# Side-chain choices in a nanobody against an eL8-family protein

The target is a ribosomal protein eL8/eL30/eS12/Gadd45 domain-containing protein from Bacillota.

Target sequence: MTHCARSLQPIMNSKLNSAIGFAMKAGKLVSGDFSVEKTVRARKAKLALIDSEASDNTKDKYRSMCENAGIALIEVEELGRWIGKPGRMIAAATDEQFTTMIKRASAQE

Starting nanobody, numbered sequentially rather than by an antibody scheme: QLQLVESGGGLVQPGGSLRLSCEASGFDLEGELTGWYRQAPGKQRELVAFILDEYYDLYADSVKGRFTISRDNAKNTVYLQMNSLRPEDTAIYYCATLVQEEDDPNGLKLYWGKGTPVTVSS

Predicted structure:
């Protein structure tokens, strides 16, 4: 009877990918160059995430920005996929507990 | 086939306690991002508590120190112990877990139980 085009499965991915997806669903990430830059400059960002395939210029921009703001920058494979926004190369976490969750998941990889 | 069934809600006086249960079927809770959201009338659902791994639980600021989340993997059940309840804790409490839709490349979403109502009133 199942015409389930939507087989719902527990996530079998790394803990990092799951943490990023959860943070996005909980409304604790912003994404995209404009939104992230605005959020970092307003000192609301606690952590930034950058796609490993971002251009060197983009990586250099956000490395400098995050260093100046005193926040960590983590490289993530396929970031846009895990936040449900294909093609997005940059995101920022705005919540301390979700930042801790993502950092712990990253360290376990 | 995947199900989350909440229980344990009810009417309680301020200062009282309740223990909510969420039994999962169709998948194992161990290693999954599972926990509780709540929705008061006229408000958006808000995160209450989630189990993230064996060393880290996540709590909304409004419930820290009063609520405790736990999991019993043998019973495939997540619990929310709610102490020192206040009228502002009145809401429908939903068990939730993060799932992926197999046929949608952007298909991460929260899967919800049907909810169990909690009323805190004198």
């Amino acid at each position: 009877m199942t015409h389930c085009a939507r087989s719902l499965q527990p996530i079998m991915n790394s803990k990092l990918n799951s943490a990023i997806g959860f943070a996005m669903k909980a409304g604790k990430l912003v994404s995209g160059d404009f939104s992230v830059e605005k959020t970092v400059r307003a000192r609301k960002a606690k952590l930034a995430l950058i796609d490993s395939e971002a251009s060197d210029n983009t990586k250099d921009k956000y490395r400098s920005m995050c260093e100046n703001a005193g926040i960590a920058l983590i490289e993530v494979e396929e970031l846009g996929r895990w936040i449900g926004k294909p093609g997005r190369m940059i995101a920022a976490a705005t919540d301390e507990q979700f930042t801790t969750m993502i950092k712990r998941a990253s360290a376990q990889e | 086939q995947l199900q989350l069934v909440e229980s344990g809600g009810g009417l309680v006086q301020p200062g009282g306690s309740l223990r909510l249960s969420c039994e999962a079927s169709g998948f194992d809770l161990e290693g999954e991002l599972t926990g509780w959201y709540r929705q008061a009338p006229g408000k958006q659902r808000e995160l209450v508590a989630f189990i993230l791994d064996e060393y880290y639980d996540l709590y909304a600021d409004s419930v820290k120190g009063r609520f405790t989340i736990s999991r019993d993997n043998a019973k495939n059940t997540v619990y929310l112990q709610m102490n020192s309840l206040r009228p502002e804790d009145t809401a429908i409490y939903y068990c939730a877990t993060l799932v992926q839709e197999e046929d949608d490349p952007n298909g991460l979403k929260l899967y919800w139980g049907k909810g169990t109502p909690v009323t805190v009133s004198s």

No experiments stand behind these structures or binding outcomes; all are computed predictions.

## The CDR3 loop

Trial 1 makes D104E in CDR3, and the variant's predicted binding outperforms the starting design, our first reference. Neither aspartate nor the longer glutamate holds a steady target contact here. Elsewhere, binder L108 picks up target G21 and binder L52 leaves target F22, which does not clearly explain the gain. D104E is carried forward into the reference.

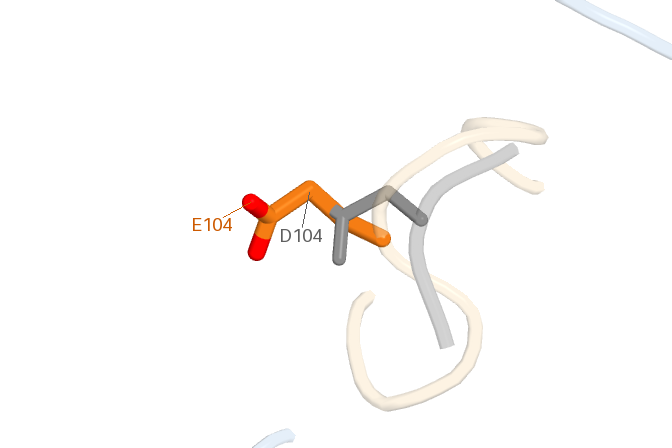
D104E, with no target residue near enough to draw; close-ups show the old side chain in gray, the new one in orange and target residues in blue. These views use one predicted model apiece and draw its polar contacts as dashes; the text follows the consensus of the predictions, so the two can differ.

Trial 2 is L108Q, which on its own appears to strongly disfavor binding in the prediction. The leucine rests against target G21 and W82 while its backbone hydrogen-bonds to target K25. With glutamine, the nanobody cannot be placed reliably. A polar amide is probably a poor replacement for a hydrocarbon next to tryptophan, and L108 stays.

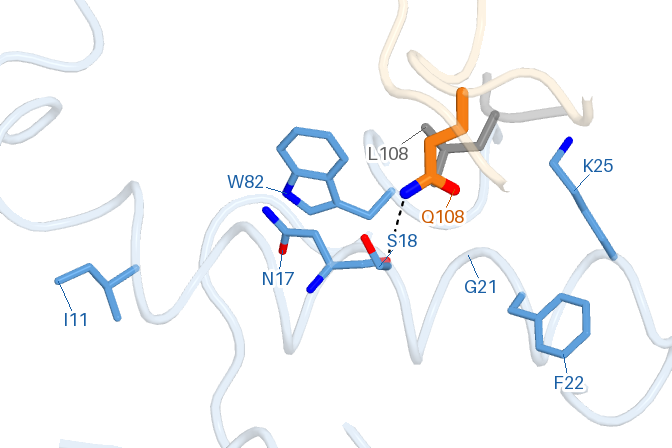
L108Q among target residues including I11, G21, K25 and W82.

Trial 3 tries F50W in CDR2, and there is reason to expect much weaker binding. The phenylalanine lies against target F22, whereas the tryptophan variant gives no dependable complex to inspect. Both side chains are aromatic, so the larger indole may simply not fit. F50 is retained.

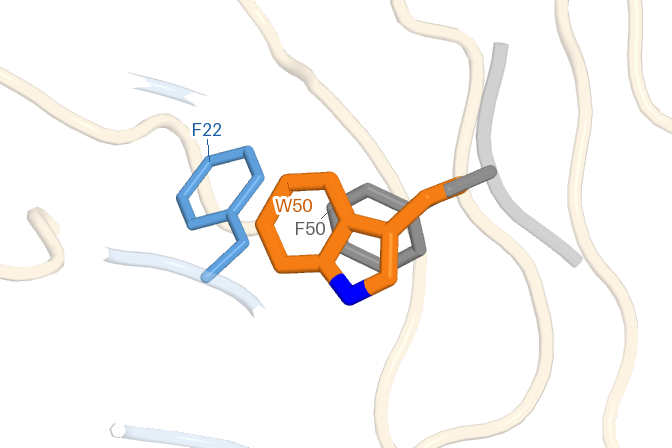
F50W beside target F22.

## CDR2 and the target's C-terminal helix

In trial 4, the Y56F variant's predicted binding parallels the reference. Tyrosine contacts target R104; phenylalanine keeps that contact and adds target M101 and Q108, while binder L33 loses target S18. The hydroxyl seems dispensable, but the wider ring contact brings no net benefit, so the substitution is not kept.

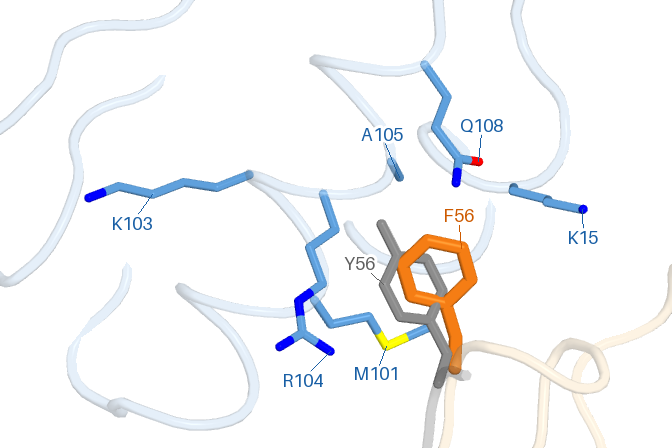
Y56F with target residues including M101, R104 and Q108.

Trial 5, Y56N, is predicted to favor binding. Where tyrosine only leaned on target R104, asparagine touches both R104 and M101 and hydrogen-bonds to the M101 backbone. Binder L33 also gains target M101, and binder L52 gains target K15. Since phenylalanine reached M101 without benefit, the new hydrogen bond or the smaller size is the likelier explanation. Y56N joins the reference.

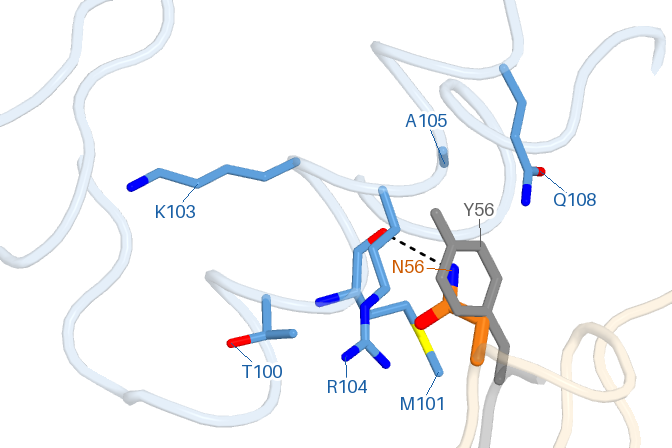
Y56N with target residues including T100, M101 and R104.

Trial 6 introduces D57W, expected to make binding neither stronger nor weaker. Aspartate only grazes target Q97 and M101, and tryptophan only grazes M101. A large hydrophobic ring presumably earns little unless it has a surface to bury itself against. The reference keeps D57.

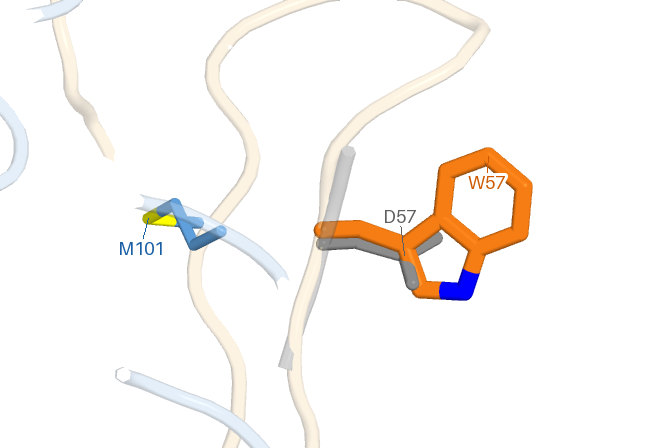
D57W near target M101.

## The target's N-terminal loop and the surface around its F22

In trial 7, the E101Y variant outperforms the reference in predicted binding. Glutamate at this CDR3 position contacts target L8, and tyrosine contacts both L8 and R6. An aromatic face can lie against leucine and arginine alike, which plausibly accounts for the gain. It comes even though binder V99 loses target Q9 and binder L108 loses its backbone hydrogen bond to target K25. E101Y is carried forward.

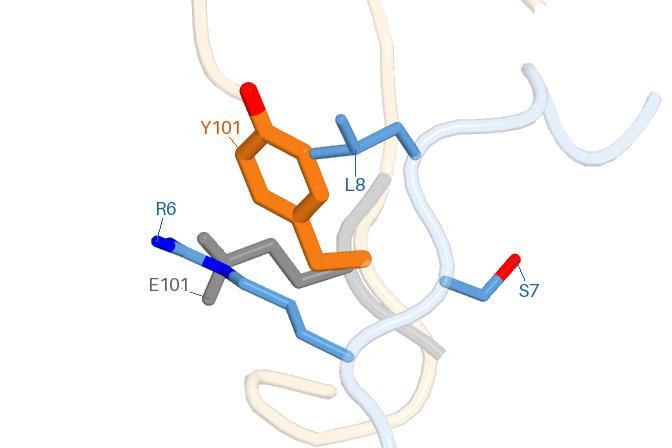
E101Y alongside target R6, S7 and L8.

Trial 8 makes L58F in CDR2, which by itself appears to disfavor modelled binding heavily. Leucine fits among target F22, Q97, F98 and M101, but phenylalanine retains only Q97 and F98. Target M101 also loses its contact with binder L33 and its hydrogen bond from binder N56. The rigid ring probably disturbs a closely fitted cluster, and L58 stays.

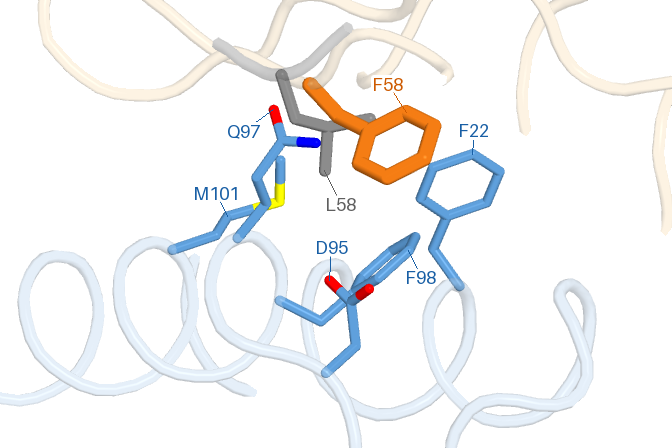
L58F with target F22, D95, Q97, F98 and M101.

Trial 9 is E30S in CDR1, and there is reason to expect stronger binding. Neither residue touches the target consistently, so the effect looks indirect. Binder F27 moves from target P10 to L8, binder V99 also gains L8, and binder Q100 adds a hydrogen bond to target Q9. The loops may settle better together, although the contacts do not show why serine would cause that. E30S enters the reference.

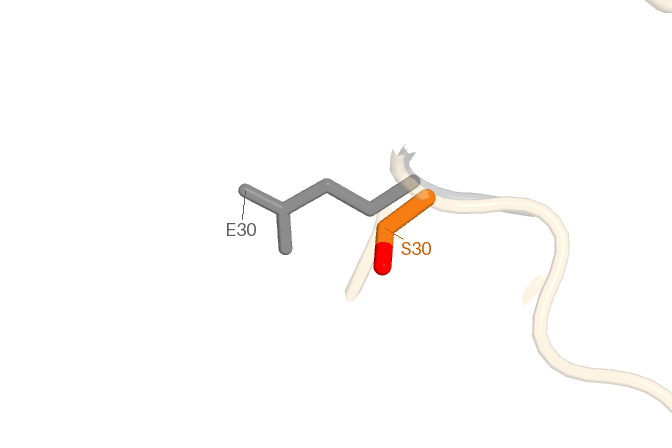
E30S, with no target residue close enough to be shown.

In trial 10, the Q100L variant's predicted binding falls far below the reference. This CDR3 glutamine pairs backbone to backbone with target Q9, lies against it and makes a further hydrogen bond to it. Leucine preserves only the backbone pairing. Binder F27 and V99 also lose target L8, and binder N56 loses its bond to target M101. The amide probably helps position the target loop, so Q100 remains.

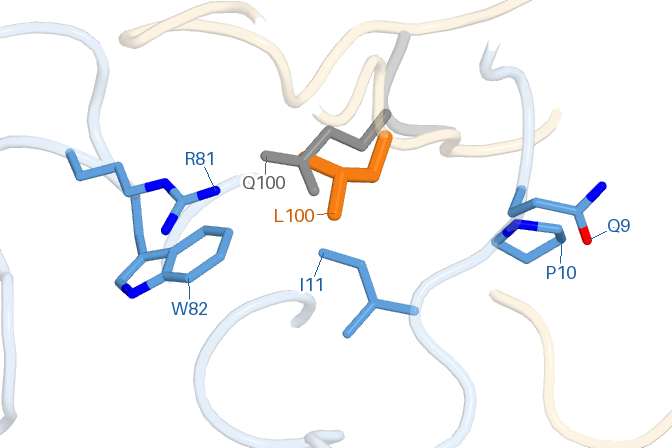
Q100L with target Q9, P10, I11, R81 and W82.

Trial 11, Q100V, is predicted to disfavor binding severely. The pose shifts: valine pairs with the backbone of target I11 instead of Q9 and touches target I11, N13 and W82. Binder L2 and F27 both leave target L8. Neither hydrophobic replacement reproduces glutamine's hold on Q9, and the new contacts apparently cannot compensate. The reference is unchanged.

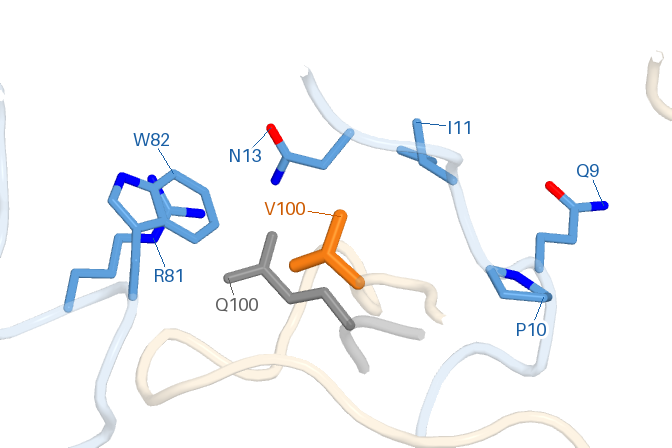
Q100V with target residues including Q9, I11, N13 and W82.

## Backbone contacts near target R81 and M101

Trial 12 puts G107D into CDR3, with much weaker binding expected. Glycine makes a backbone-to-backbone hydrogen bond with target R81. Aspartate loses it and merely brushes target K25. Binder K109 no longer sits near the like charge of K25, but that is no rescue. This spot may need glycine's small size or unusual backbone angles, and G107 stays.

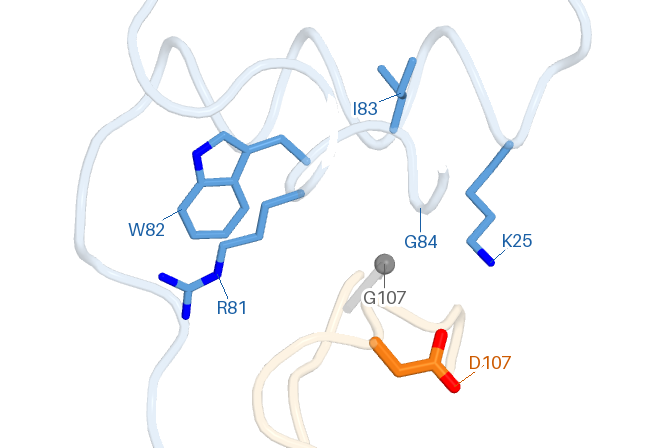
G107D with target K25, R81, W82, I83 and G84.

In trial 13, the G107H variant greatly underperforms the reference in predicted binding and is dropped. Glycine's backbone bonds to target R81, but with histidine the binding geometry is too uncertain to assign contacts. Trouble with both an acid and an imidazole suggests a problem of space or backbone shape more than charge.

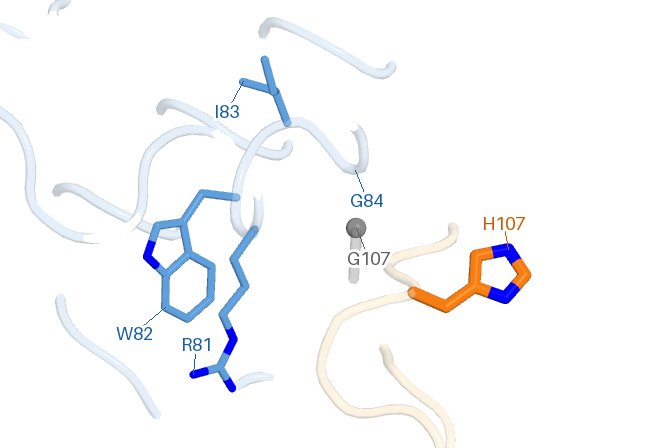
G107H beside target R81, W82, I83 and G84.

Trial 14 makes N56Q in CDR2, which alone is computed to disfavor binding sharply. Asparagine bonds to the backbone of target M101 and touches M101 and R104. Glutamine bonds instead to the backbone of target Q97 and touches Q97 and T100. Farther away, binder F27 loses target L8 and binder Q100 loses part of its hold on target Q9. An extra methylene seems enough to redirect the amide, and N56 is kept.

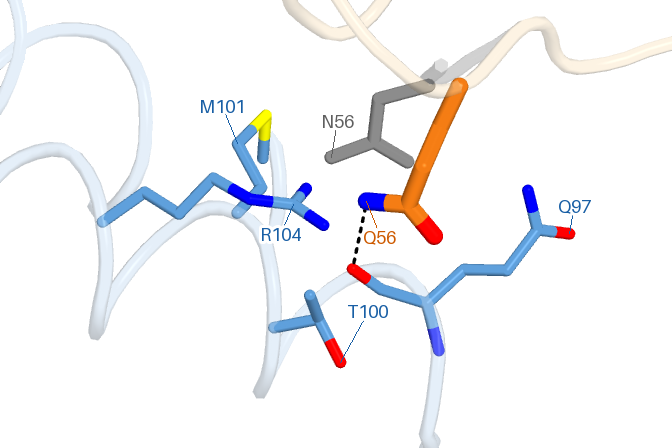
N56Q with target Q97, T100, M101 and R104, the old binder laid onto the new pose.

Trial 15 tries G107Y, and there is reason to expect far weaker binding. No trustworthy arrangement emerges to compare with glycine's backbone bond to target R81. As with aspartate and histidine, the likely difficulty is fitting a side chain where the backbones meet. The reference keeps glycine.

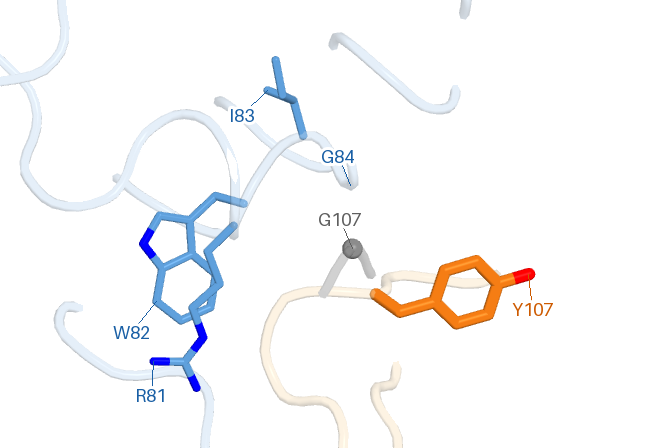
G107Y laid onto the earlier design's pose, with target R81, W82, I83 and G84.

## Contacts at target Q97, S7 and R81

In trial 16, the Y59H variant's modelled binding matches the reference. Either residue at this CDR2 position hydrogen-bonds to target Q97 through its own backbone, which probably explains the tolerance. Binder L58 and L110 lose contact with target F22 at no evident cost. The substitution is not adopted.

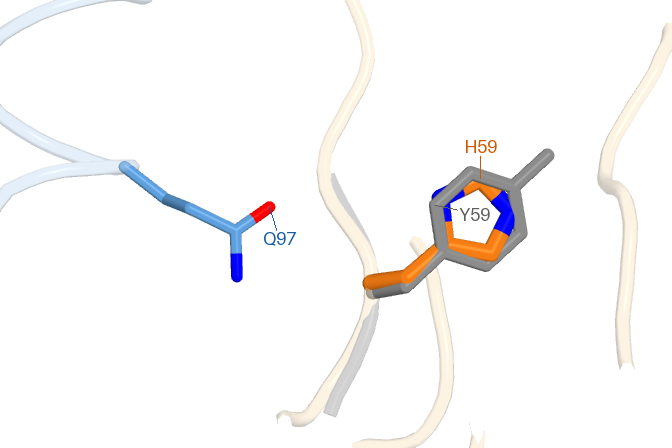
Y59H next to target Q97.

Trial 17, E102Q in CDR3, appears binding-neutral in the prediction. Both residues pair with the backbone of target S7 and lie against S7 and Q9. The negative charge therefore seems to matter little here, and the reference keeps E102.

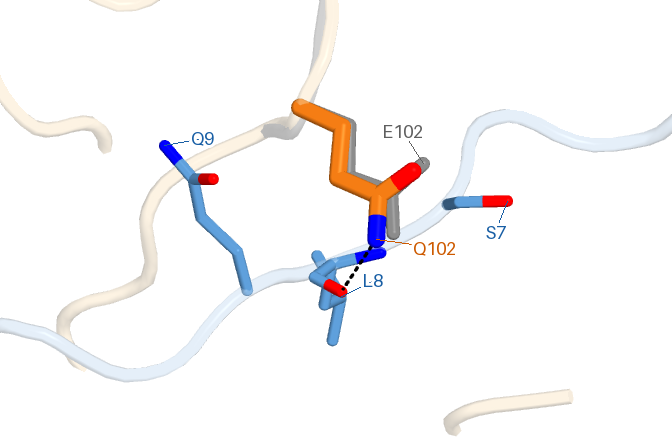
E102Q alongside target S7, L8 and Q9.

Trial 18 makes P105N in CDR3, which is expected to weaken binding. Proline's backbone hydrogen-bonds to target R81, while asparagine only skims target P86. Binder Q100 also loses its backbone pairing with target Q9, and binder L2 and F27 lose target L8. Proline may hold the loop in a shape that serves both regions, so P105 stays.

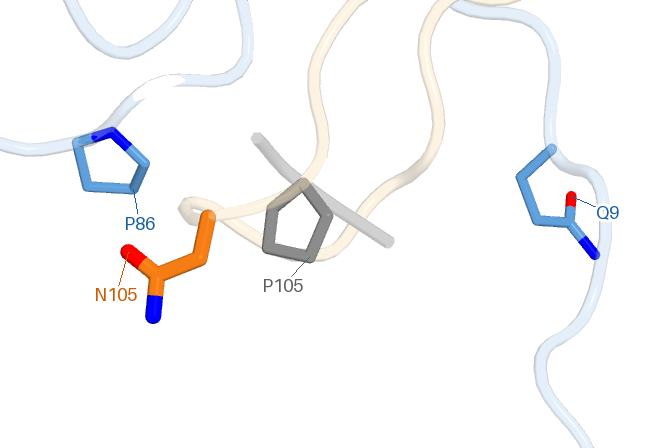
P105N with target Q9 and P86.

## The whole interface

The best design is E30S+Y56N+E101Y+D104E, predicted to bind far better than the start, with a confidently modelled interface. In this complex binder E104 forms a salt bridge with target R6, although it had no steady contact when introduced.

Final sequence: QLQLVESGGGLVQPGGSLRLSCEASGFDLSGELTGWYRQAPGKQRELVAFILDEYNDLYADSVKGRFTISRDNAKNTVYLQMNSLRPEDTAIYYCATLVQYEDEPNGLKLYWGKGTPVTVSS

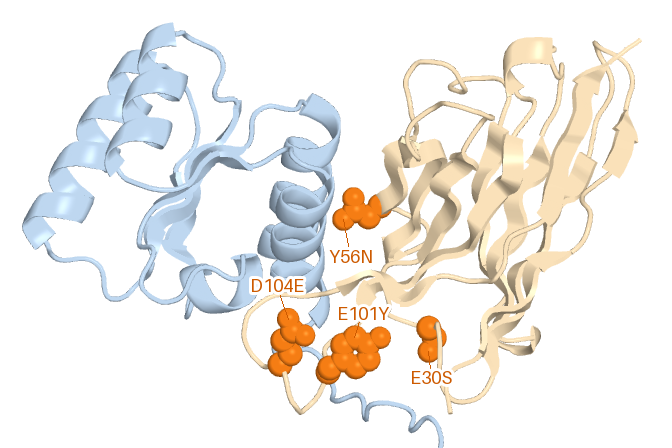
The final complex, with the target in pale blue, the binder in pale orange and side chains that differ from the start as orange spheres.

The predictions favor closely sized hydrophobic residues against the target's helices: binder F50 at target F22, binder L58 among target F22, F98 and M101, and binder L108 against target I11 and W82. They also favor a short amide at binder 56 for the target M101 backbone. Along the target's N-terminal loop, they prefer glutamine at binder 100 for target Q9 and tyrosine at binder 101 for target R6 and L8. Binder P105 and G107 supply the backbone contacts to target R81, while binder S30 and E104 are favored for less certain reasons.

Binder positions 57, 59 and 102 tolerate the substitutions tried, without gain. The changes to avoid in the binder, according to the predictions, are extra bulk at 50 or 58, a polar amide at 108, a longer amide at 56, an aliphatic residue at 100, and giving up the proline at 105 or the glycine at 107.